Side-chain changes in a minibinder against MazF9

The starting design is a 72-residue, three-helix minibinder that rests its first and third helices against the endoribonuclease MazF9 of Mycobacterium tuberculosis.

Target sequence: MMRRGEIWQVDLDPARGSEANNQRPAVVVSNDRANATATRLGRGVITVVPVTSNIAKVYPFQVLLSATTTGLQVDCKAQAEQIRSIATERLLRPIGRVSAAELAQLDEALKLHLDLWS

Starting binder sequence: QTRKEIRRAMRRVGRAFMPLAFDSDPAEFEKQYQEARKEAEELLAEAGPDSPIIKEIARNTLRSLDIIRKNR

Here is the predicted structure of the unmutated complex.
């Protein structure tokens, strides 16, 4: 079962325009009750934040992820603005998980992006 | 480190860090950048030896700030 804060390789194609695409890492951000339901039924959706190794630019709604603790091959960023609902069939394989600090920062980045930050 | 302590650290740094997501003139950007950097540095200095998550938050924020400034 995938859990919130885990990093999975996912298939994001097809995508359009500036949407995150291809097969790439993504952080699971749906709550674990929802994740458990999707797994038990063998179908359903979960919510992920795509990850990219392109860290030349970083915005406050994006979170740097360290290769040393996450299982990623290089330092990356999670892009909260690319948050996406996906079918569980798009999950290819587990990679690792974000640190508690990275998850706390991703929570705040999501709140900022979704206008829930107060 | 409790969830409450982590949340307080995030709100403290986030209050200063998140305004950098919006376009601003160079003088306002510099003010926001310096405030965010100050808060992250103070949080790092104030964190005790038993606060590794809060230290990581501060360090990751400082690293993000370095990249943000370079691209301004």
């Amino acid at each position: 079962m995938m859990r919130r804060g885990e990093i999975w390789q996912v298939d994001l194609d097809p995508a359009r325009g500036s949407e995150a695409n291809n097969q790439r890492p993504a952080v699971v951000v749906s709550n674990d009750r929802a994740n458990a339901t999707a797994t038990r039924l063998g179908r359903g959706v979960i919510t992920v934040v795509p990850v990219t190794s392109n860290i030349a630019k970083v915005y406050p709604f994006q979170v740097l992820l360290s290769a040393t603790t996450t299982g990623l091959q290089v330092d990356c960023k999670a892009q909260a603005e690319q948050i996406r609902s996906i079918a569980t069939e798009r999950l290819l394989r587990p990679i690792g998980r974000v640190s508690a600090a990275e998850l706390a920062q991703l929570d705040e980045a999501l709140k900022l992006h979704l206008d829930l930050w107060s | 480190q409790t969830r409450k302590e982590i949340r307080r650290a995030m709100r403290r740094v986030g209050r200063a860090f998140m305004p950098l997501a919006f376009d601003s003139d160079p003088a306002e950007f510099e003010k926001q950048y310096q405030e965010a950097r100050k808060e992250a540095e103070e949080l790092l200095a104030e964190a005790g030896p038993d606060s590794p998550i809060i230290k990581e938050i501060a360090r990751n924020t400082l690293r993000s700030l370095d990249i943000i400034r370079k691209n301004r």

On binder helix 1, Met10, Phe17 and Met18 cover a surface formed by target Pro60, Trp117 and the helix bearing Glu108 and Leu112. Binder helix 3 runs from target Ala100 and Ala101, past Leu64, to the target loop around Lys57. Structures and outcomes here are all computed, and none comes from an experiment. Every changed residue belongs to the binder, and each mutant is made from the working design, the best one so far.

1. Binder Ala21 touches target Pro60 and Phe61. Binder Glu56 hydrogen-bonds to target Ser99, and binder Asn60 to target Gln105 and the Leu64 backbone. Does a mutant with leucine in place of Ala21, asparagine in place of Glu56 and valine in place of Asn60 bind more tightly than the starting design?

Prediction: No; modelled binding is far weaker, and the changes are dropped. The binder cannot be placed reliably. Valine's side chain cannot make asparagine's hydrogen bonds, a plausible cost, though any of the changes could be responsible.

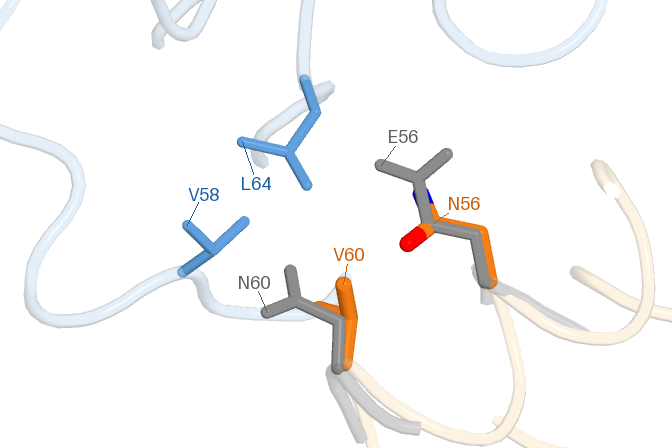
Valine in place of Asn60 and asparagine in place of Glu56, with the old binder overlaid on the new pose, old side chains gray, new ones orange, and target Val58 and Leu64 blue. Each close-up shows one of several predicted models, with close polar atoms joined by dashes; some don't hold up in repeat predictions, and the text doesn't count them.

2. Binder Met10 lies against target Ala104, Gln105 and Glu108, while binder Phe17 and Ile68 meet target Pro60. What would you expect tyrosine in place of Met10, isoleucine in place of Phe17 and tyrosine in place of Ile68 to do to binding?

Prediction: Probably weaken it greatly, so the starting design stays. No trustworthy arrangement of the complex emerges. The tyrosine rings may be too bulky for these sites, but there are no dependable contacts to confirm it.

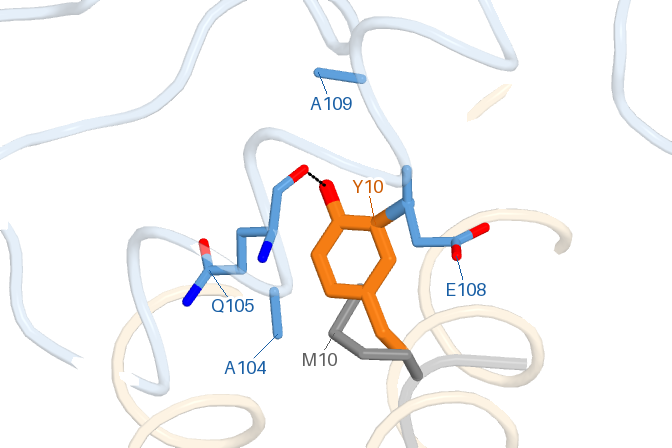
Tyrosine in place of Met10, with target Ala104, Gln105, Glu108 and Ala109.

3. Binder Leu20 grazes target Pro60, and binder Ile68 rests on it. Binder Arg63 lies on target Leu64 and forms a salt bridge with target Asp75. Briefly: how do alanine in place of Leu20, lysine in place of Arg63 and alanine in place of Ile68 affect binding?

Prediction: They impair computed binding severely and are discarded. Lysine keeps both of arginine's partners, but neither alanine holds a contact, and binder Phe17 and Met18 leave target Pro60. Poorer nonpolar cover of that proline may explain the loss.

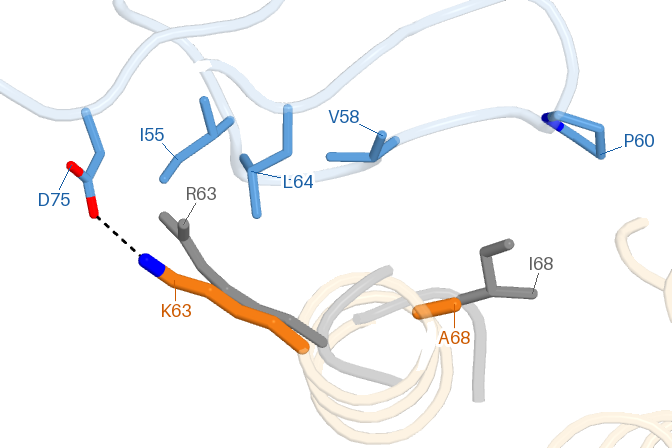
Lysine in place of Arg63 and alanine in place of Ile68, with target Ile55, Val58, Pro60, Leu64 and Asp75.

4. Binder Gly14 hardly reaches target Trp117, binder Phe17 touches target Pro60, and binder Ala21 touches target Pro60 and Phe61. Does a mutant with methionine in place of Gly14, leucine in place of Phe17 and tryptophan in place of Ala21 bind more tightly than the working design?

Prediction: No; binding is expected to be much weaker, and the mutant is set aside. The methionine reaches target Glu108, Ala109, Leu112 and Trp117, and the tryptophan adds target Tyr59, but the leucine only brushes target Pro60. Binder Met10, Met18 and Ile57 also lose contacts, so the combined bulk may disturb the fit.

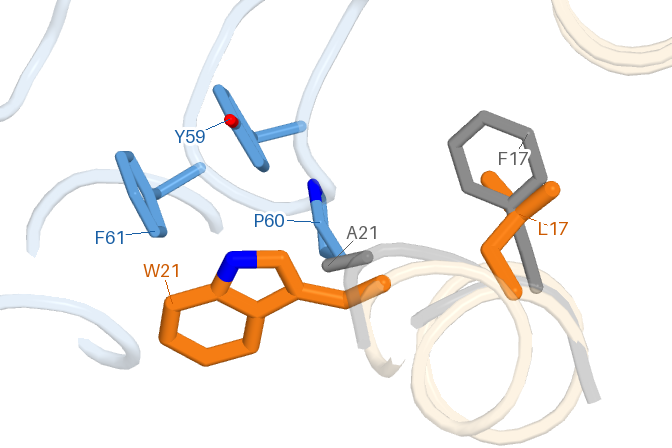
Tryptophan in place of Ala21 and leucine in place of Phe17, with target Tyr59, Pro60 and Phe61 and the old binder overlaid on the new pose.

5. Binder Glu56 hydrogen-bonds to target Ser99 near the like-charged Glu102, and binder Arg63 pairs with target Asp75. Binder Asn71 touches target Lys57 and hydrogen-bonds to the Ala56 backbone. What, if anything, should glutamine in place of Glu56, asparagine in place of Arg63 and glutamate in place of Asn71 do to binding?

Prediction: Probably weaken it sharply; nothing is carried forward. The binder shifts, with the glutamine on target Leu64, the asparagine bonded to the target Ala56 backbone and the glutamate paired with target Lys57. These contacts apparently fail to replace the links to target Ser99 and Asp75 and the packing lost along helix 1.

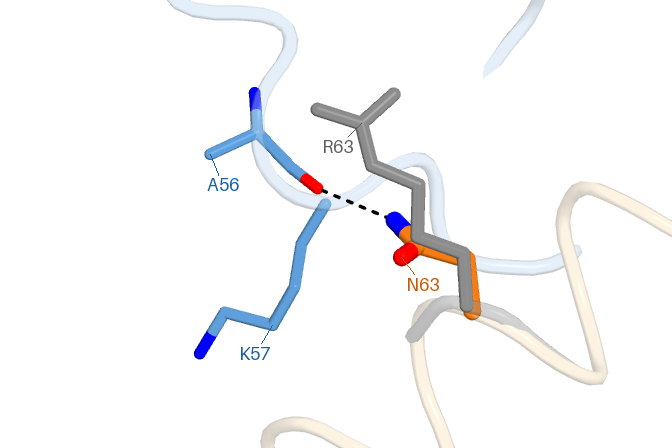
Asparagine in place of Arg63, with target Ala56 and Lys57 and the old binder overlaid on the new pose.

6. Binder Glu56 and Ile57 touch target Ala101 and, with binder Asn60, supply hydrogen bonds to target Ser99, Gln105 and Leu64. Briefly: what becomes of binding with glutamine in place of Glu56, asparagine in place of Ile57 and phenylalanine in place of Asn60?

Prediction: It is badly impaired in the model, and the working design stands. The binder's position is too uncertain to read contacts from. Putting a polar group at a nonpolar contact and a large ring at a hydrogen-bonding site may both be costly.

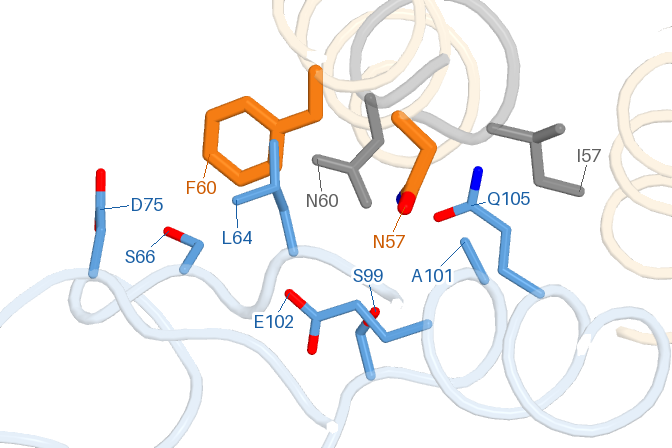
Phenylalanine in place of Asn60 and asparagine in place of Ile57, with target Leu64, Ser66, Asp75, Ser99, Ala101, Glu102 and Gln105.

7. Binder Met10 contacts target Ala104, Gln105 and Glu108. Binder Ser51 has no lasting target contact, and binder Ser64 skims target Val58 and Leu64. Does a mutant with alanine in place of Met10, glutamine in place of Ser51 and threonine in place of Ser64 bind more tightly?

Prediction: Yes, it is predicted to bind more tightly and becomes the working design. The alanine still meets target Ala104 and Gln105, while binder Arg11 settles against target Glu108. The threonine rests on target Val58, and the glutamine stays free of the target. Threonine's extra methyl group and reduced bulk at position 10 may both help, but their shares cannot be separated.

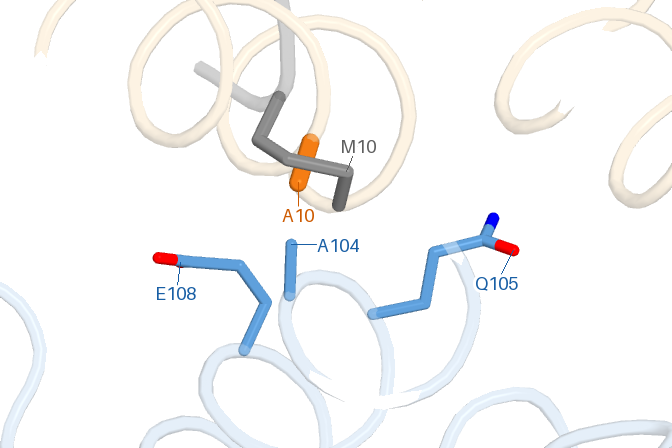
Alanine in place of Met10, with target Ala104, Gln105 and Glu108.

8. Binder Lys4 makes no regular target contact. Binder Arg11 forms a salt bridge with target Glu108 near the positive Lys111, and binder Ile68 now only grazes target Val58. What would you expect of arginine in place of Lys4, lysine in place of Arg11 and asparagine in place of Ile68?

Prediction: Probably stronger binding, and all three changes are kept. The new arginine stays off the target, and the lysine touches target Glu108 without the salt bridge. The asparagine lies against target Val58 and hydrogen-bonds to its backbone, while binder Phe17 and Phe22 gain contact with target Tyr59. An amide suits exposed loop backbone, which is a plausible source of the gain, though untested alone.

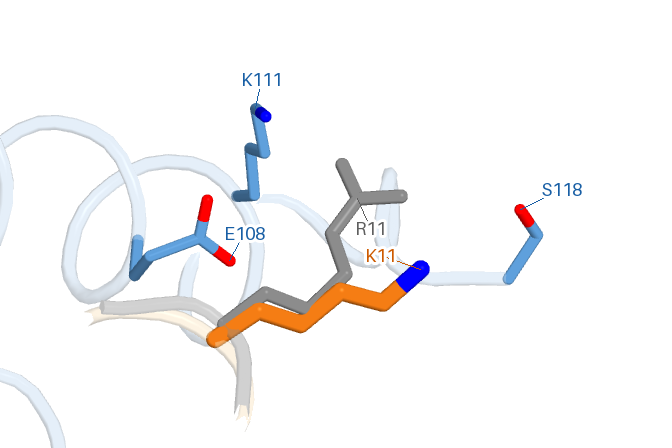
Lysine in place of Arg11, with target Glu108, Lys111 and Ser118.

9. Binder Phe22, in a loop, leans on target Lys57 and Tyr59, while binder Glu35 and Ile54 have no stable target partners. Briefly: how do leucine in place of Phe22, alanine in place of Glu35 and valine in place of Ile54 affect binding?

Prediction: No appreciable computed effect, so they are not kept. Leucine meets the same target residues and seems an adequate substitute for the ring. Binder Asp23 gains a salt bridge to target Lys57, while binder Glu56 loses its bond to target Ser99.

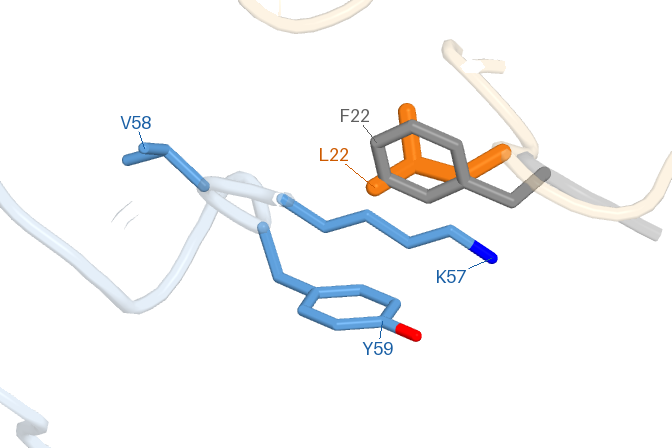
Leucine in place of Phe22, with target Lys57, Val58 and Tyr59.

10. Binder Gly14 scarcely meets target Trp117, binder Met18 lies on target Leu112 and Trp117, and binder Thr64 touches target Val58. Does a mutant with valine in place of both Gly14 and Met18, and isoleucine in place of Thr64, bind more tightly?

Prediction: No, modelled binding is essentially unchanged, and the working design stays. Both valines touch target Trp117, the one at 18 retains target Leu112, and the isoleucine adds target Leu64. Hydrogen bonds lost by binder Asn60 and Thr61 may offset the added packing.

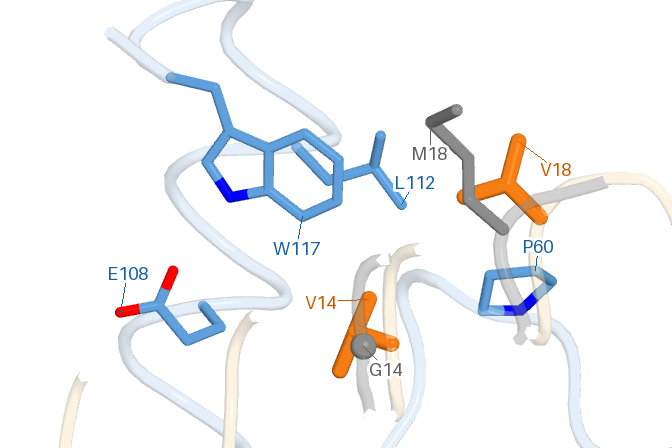
Valine in place of both Met18 and Gly14, with target Pro60, Glu108, Leu112 and Trp117.

11. Binder Arg15 rests on target Trp117, binder Phe17 on target Tyr59 and Pro60, and binder Ile53 on target Ala100 and Ala101. What should lysine in place of Arg15, leucine in place of Phe17 and threonine in place of Ile53 do to binding?

Prediction: Probably nothing, and the mutant is not adopted. The new side chains keep their predecessors' partners, except that leucine misses target Tyr59. These sites appear tolerant, which suggests that leucine at 17 was not the sole trouble in mutant 4.

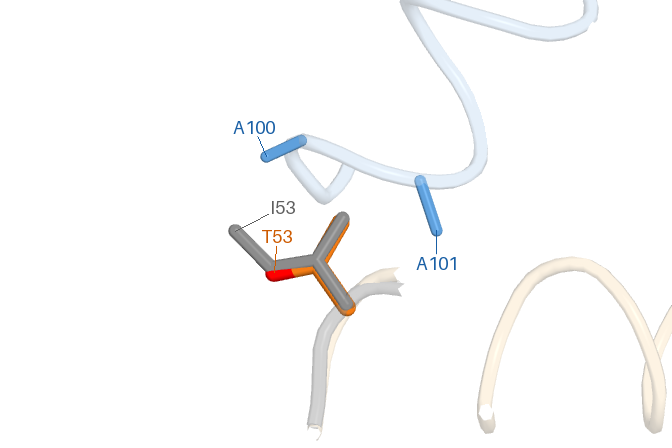
Threonine in place of Ile53, with target Ala100 and Ala101.

12. Binder Ile67, on helix 3, sits against target Ile55 and Leu64. Briefly: leucine in place of Ile67, and binding?

Prediction: No real effect is expected, so isoleucine remains. Leucine keeps target Ile55 but loses Leu64, and binder Phe22 picks up target Val58. A nonpolar side chain of the same size seems to serve about equally well.

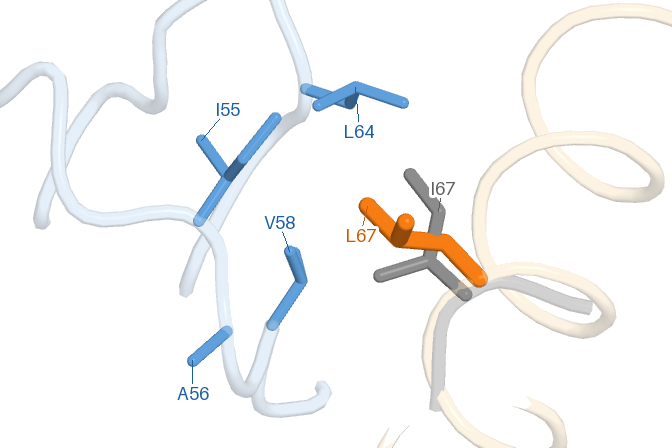
Leucine in place of Ile67, with target Ile55, Ala56, Val58 and Leu64.

13. Binder Leu20, in the loop after helix 1, makes glancing contact with target Pro60. Does a mutant with methionine in place of Leu20 bind more tightly?

Prediction: No, predicted binding is about the same, and leucine stays. Methionine makes equally faint contact, so this position probably lies too near the rim for the swap to matter.

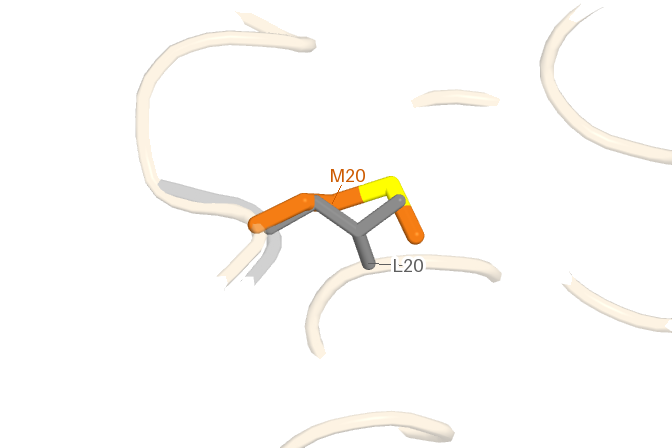
Methionine in place of Leu20, with no target residue near enough to draw.

14. Binder Phe22 contacts target Lys57 and Tyr59. What would you expect leucine in place of Phe22 to do on its own?

Prediction: Probably nothing, and phenylalanine is retained. Leucine holds both partners, and binder Asp23 again pairs with target Lys57. In agreement with mutant 9, an aromatic ring appears unnecessary here.

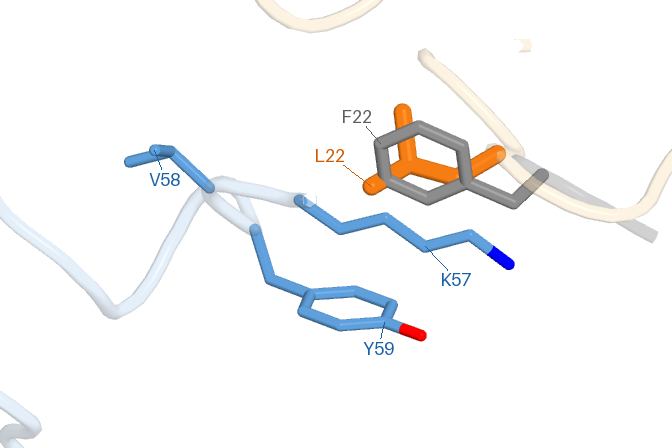
Leucine in place of Phe22, beside target Lys57, Val58 and Tyr59.

15. Binder Gly14, on helix 1, is only just in contact with target Trp117. Briefly: leucine in place of Gly14, and binding?

Prediction: It improves computed binding slightly and is kept. Leucine reaches target Pro60, Glu108, Leu112 and Trp117, although binder Lys11 leaves target Glu108. It likely fills a largely nonpolar hollow that glycine leaves empty, and it also favors a helix. The shorter valine reached only target Trp117, while methionine reached well in but came with changes that may have masked any benefit.

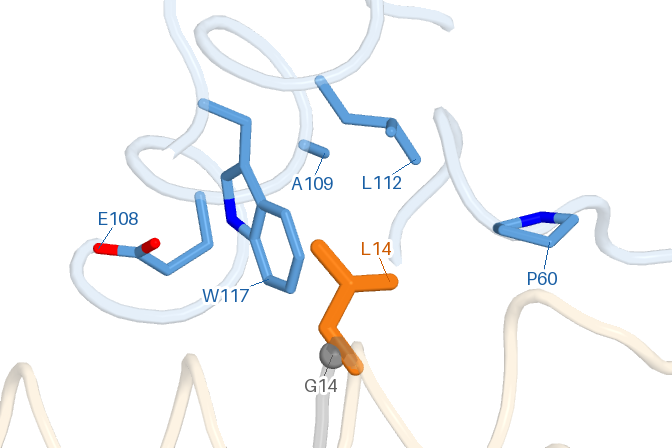
Leucine in place of Gly14, with target Pro60, Glu108, Ala109, Leu112 and Trp117.

The best design overall is mutant 15, which also carries the changes of mutants 7 and 8. It differs from the start by Arg4, Ala10, Lys11, Leu14, Gln51, Thr64 and Asn68, and is predicted to bind far better, with a confidently modelled interface.

Final binder sequence: QTRREIRRAAKRVLRAFMPLAFDSDPAEFEKQYQEARKEAEELLAEAGPDQPIIKEIARNTLRTLDINRKNR

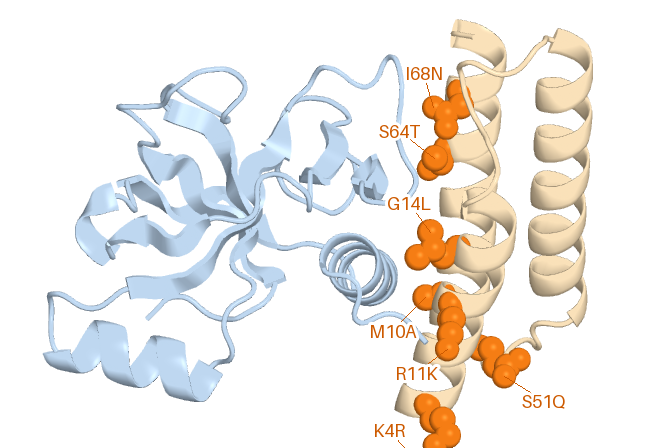
The final complex, with the target pale blue, the binder pale orange and side chains that differ from the start as orange spheres.

On binder helix 1, the predictions favor nonpolar side chains sized to their sites: alanine at 10 against target Ala104 and Gln105, leucine at 14 between target Pro60, Leu112 and Trp117, and hydrophobic residues at 17 and 18 around the same patch. Only the leucine's slight benefit is shown in isolation.

On helix 3, they favor polar anchors set among nonpolar contacts. Binder Asn60 and Thr61 bond to target Gln105, binder Asn60, Asn68 and Asn71 bond to the target backbone, and binder Arg63 pairs with target Asp75. Binder Ile57, Thr64 and Ile67 supply the packing between them.

Modest swaps at binder positions 15, 17, 20, 22, 53 and 67 can leave predicted binding about level. The predictions argue against combinations that put a nonpolar residue at 60, remove the positive charge at 63, strip the cover from target Pro60, or add large aromatic rings at 10, 21 or 68, although each of these cautions rests on mutants with several changes.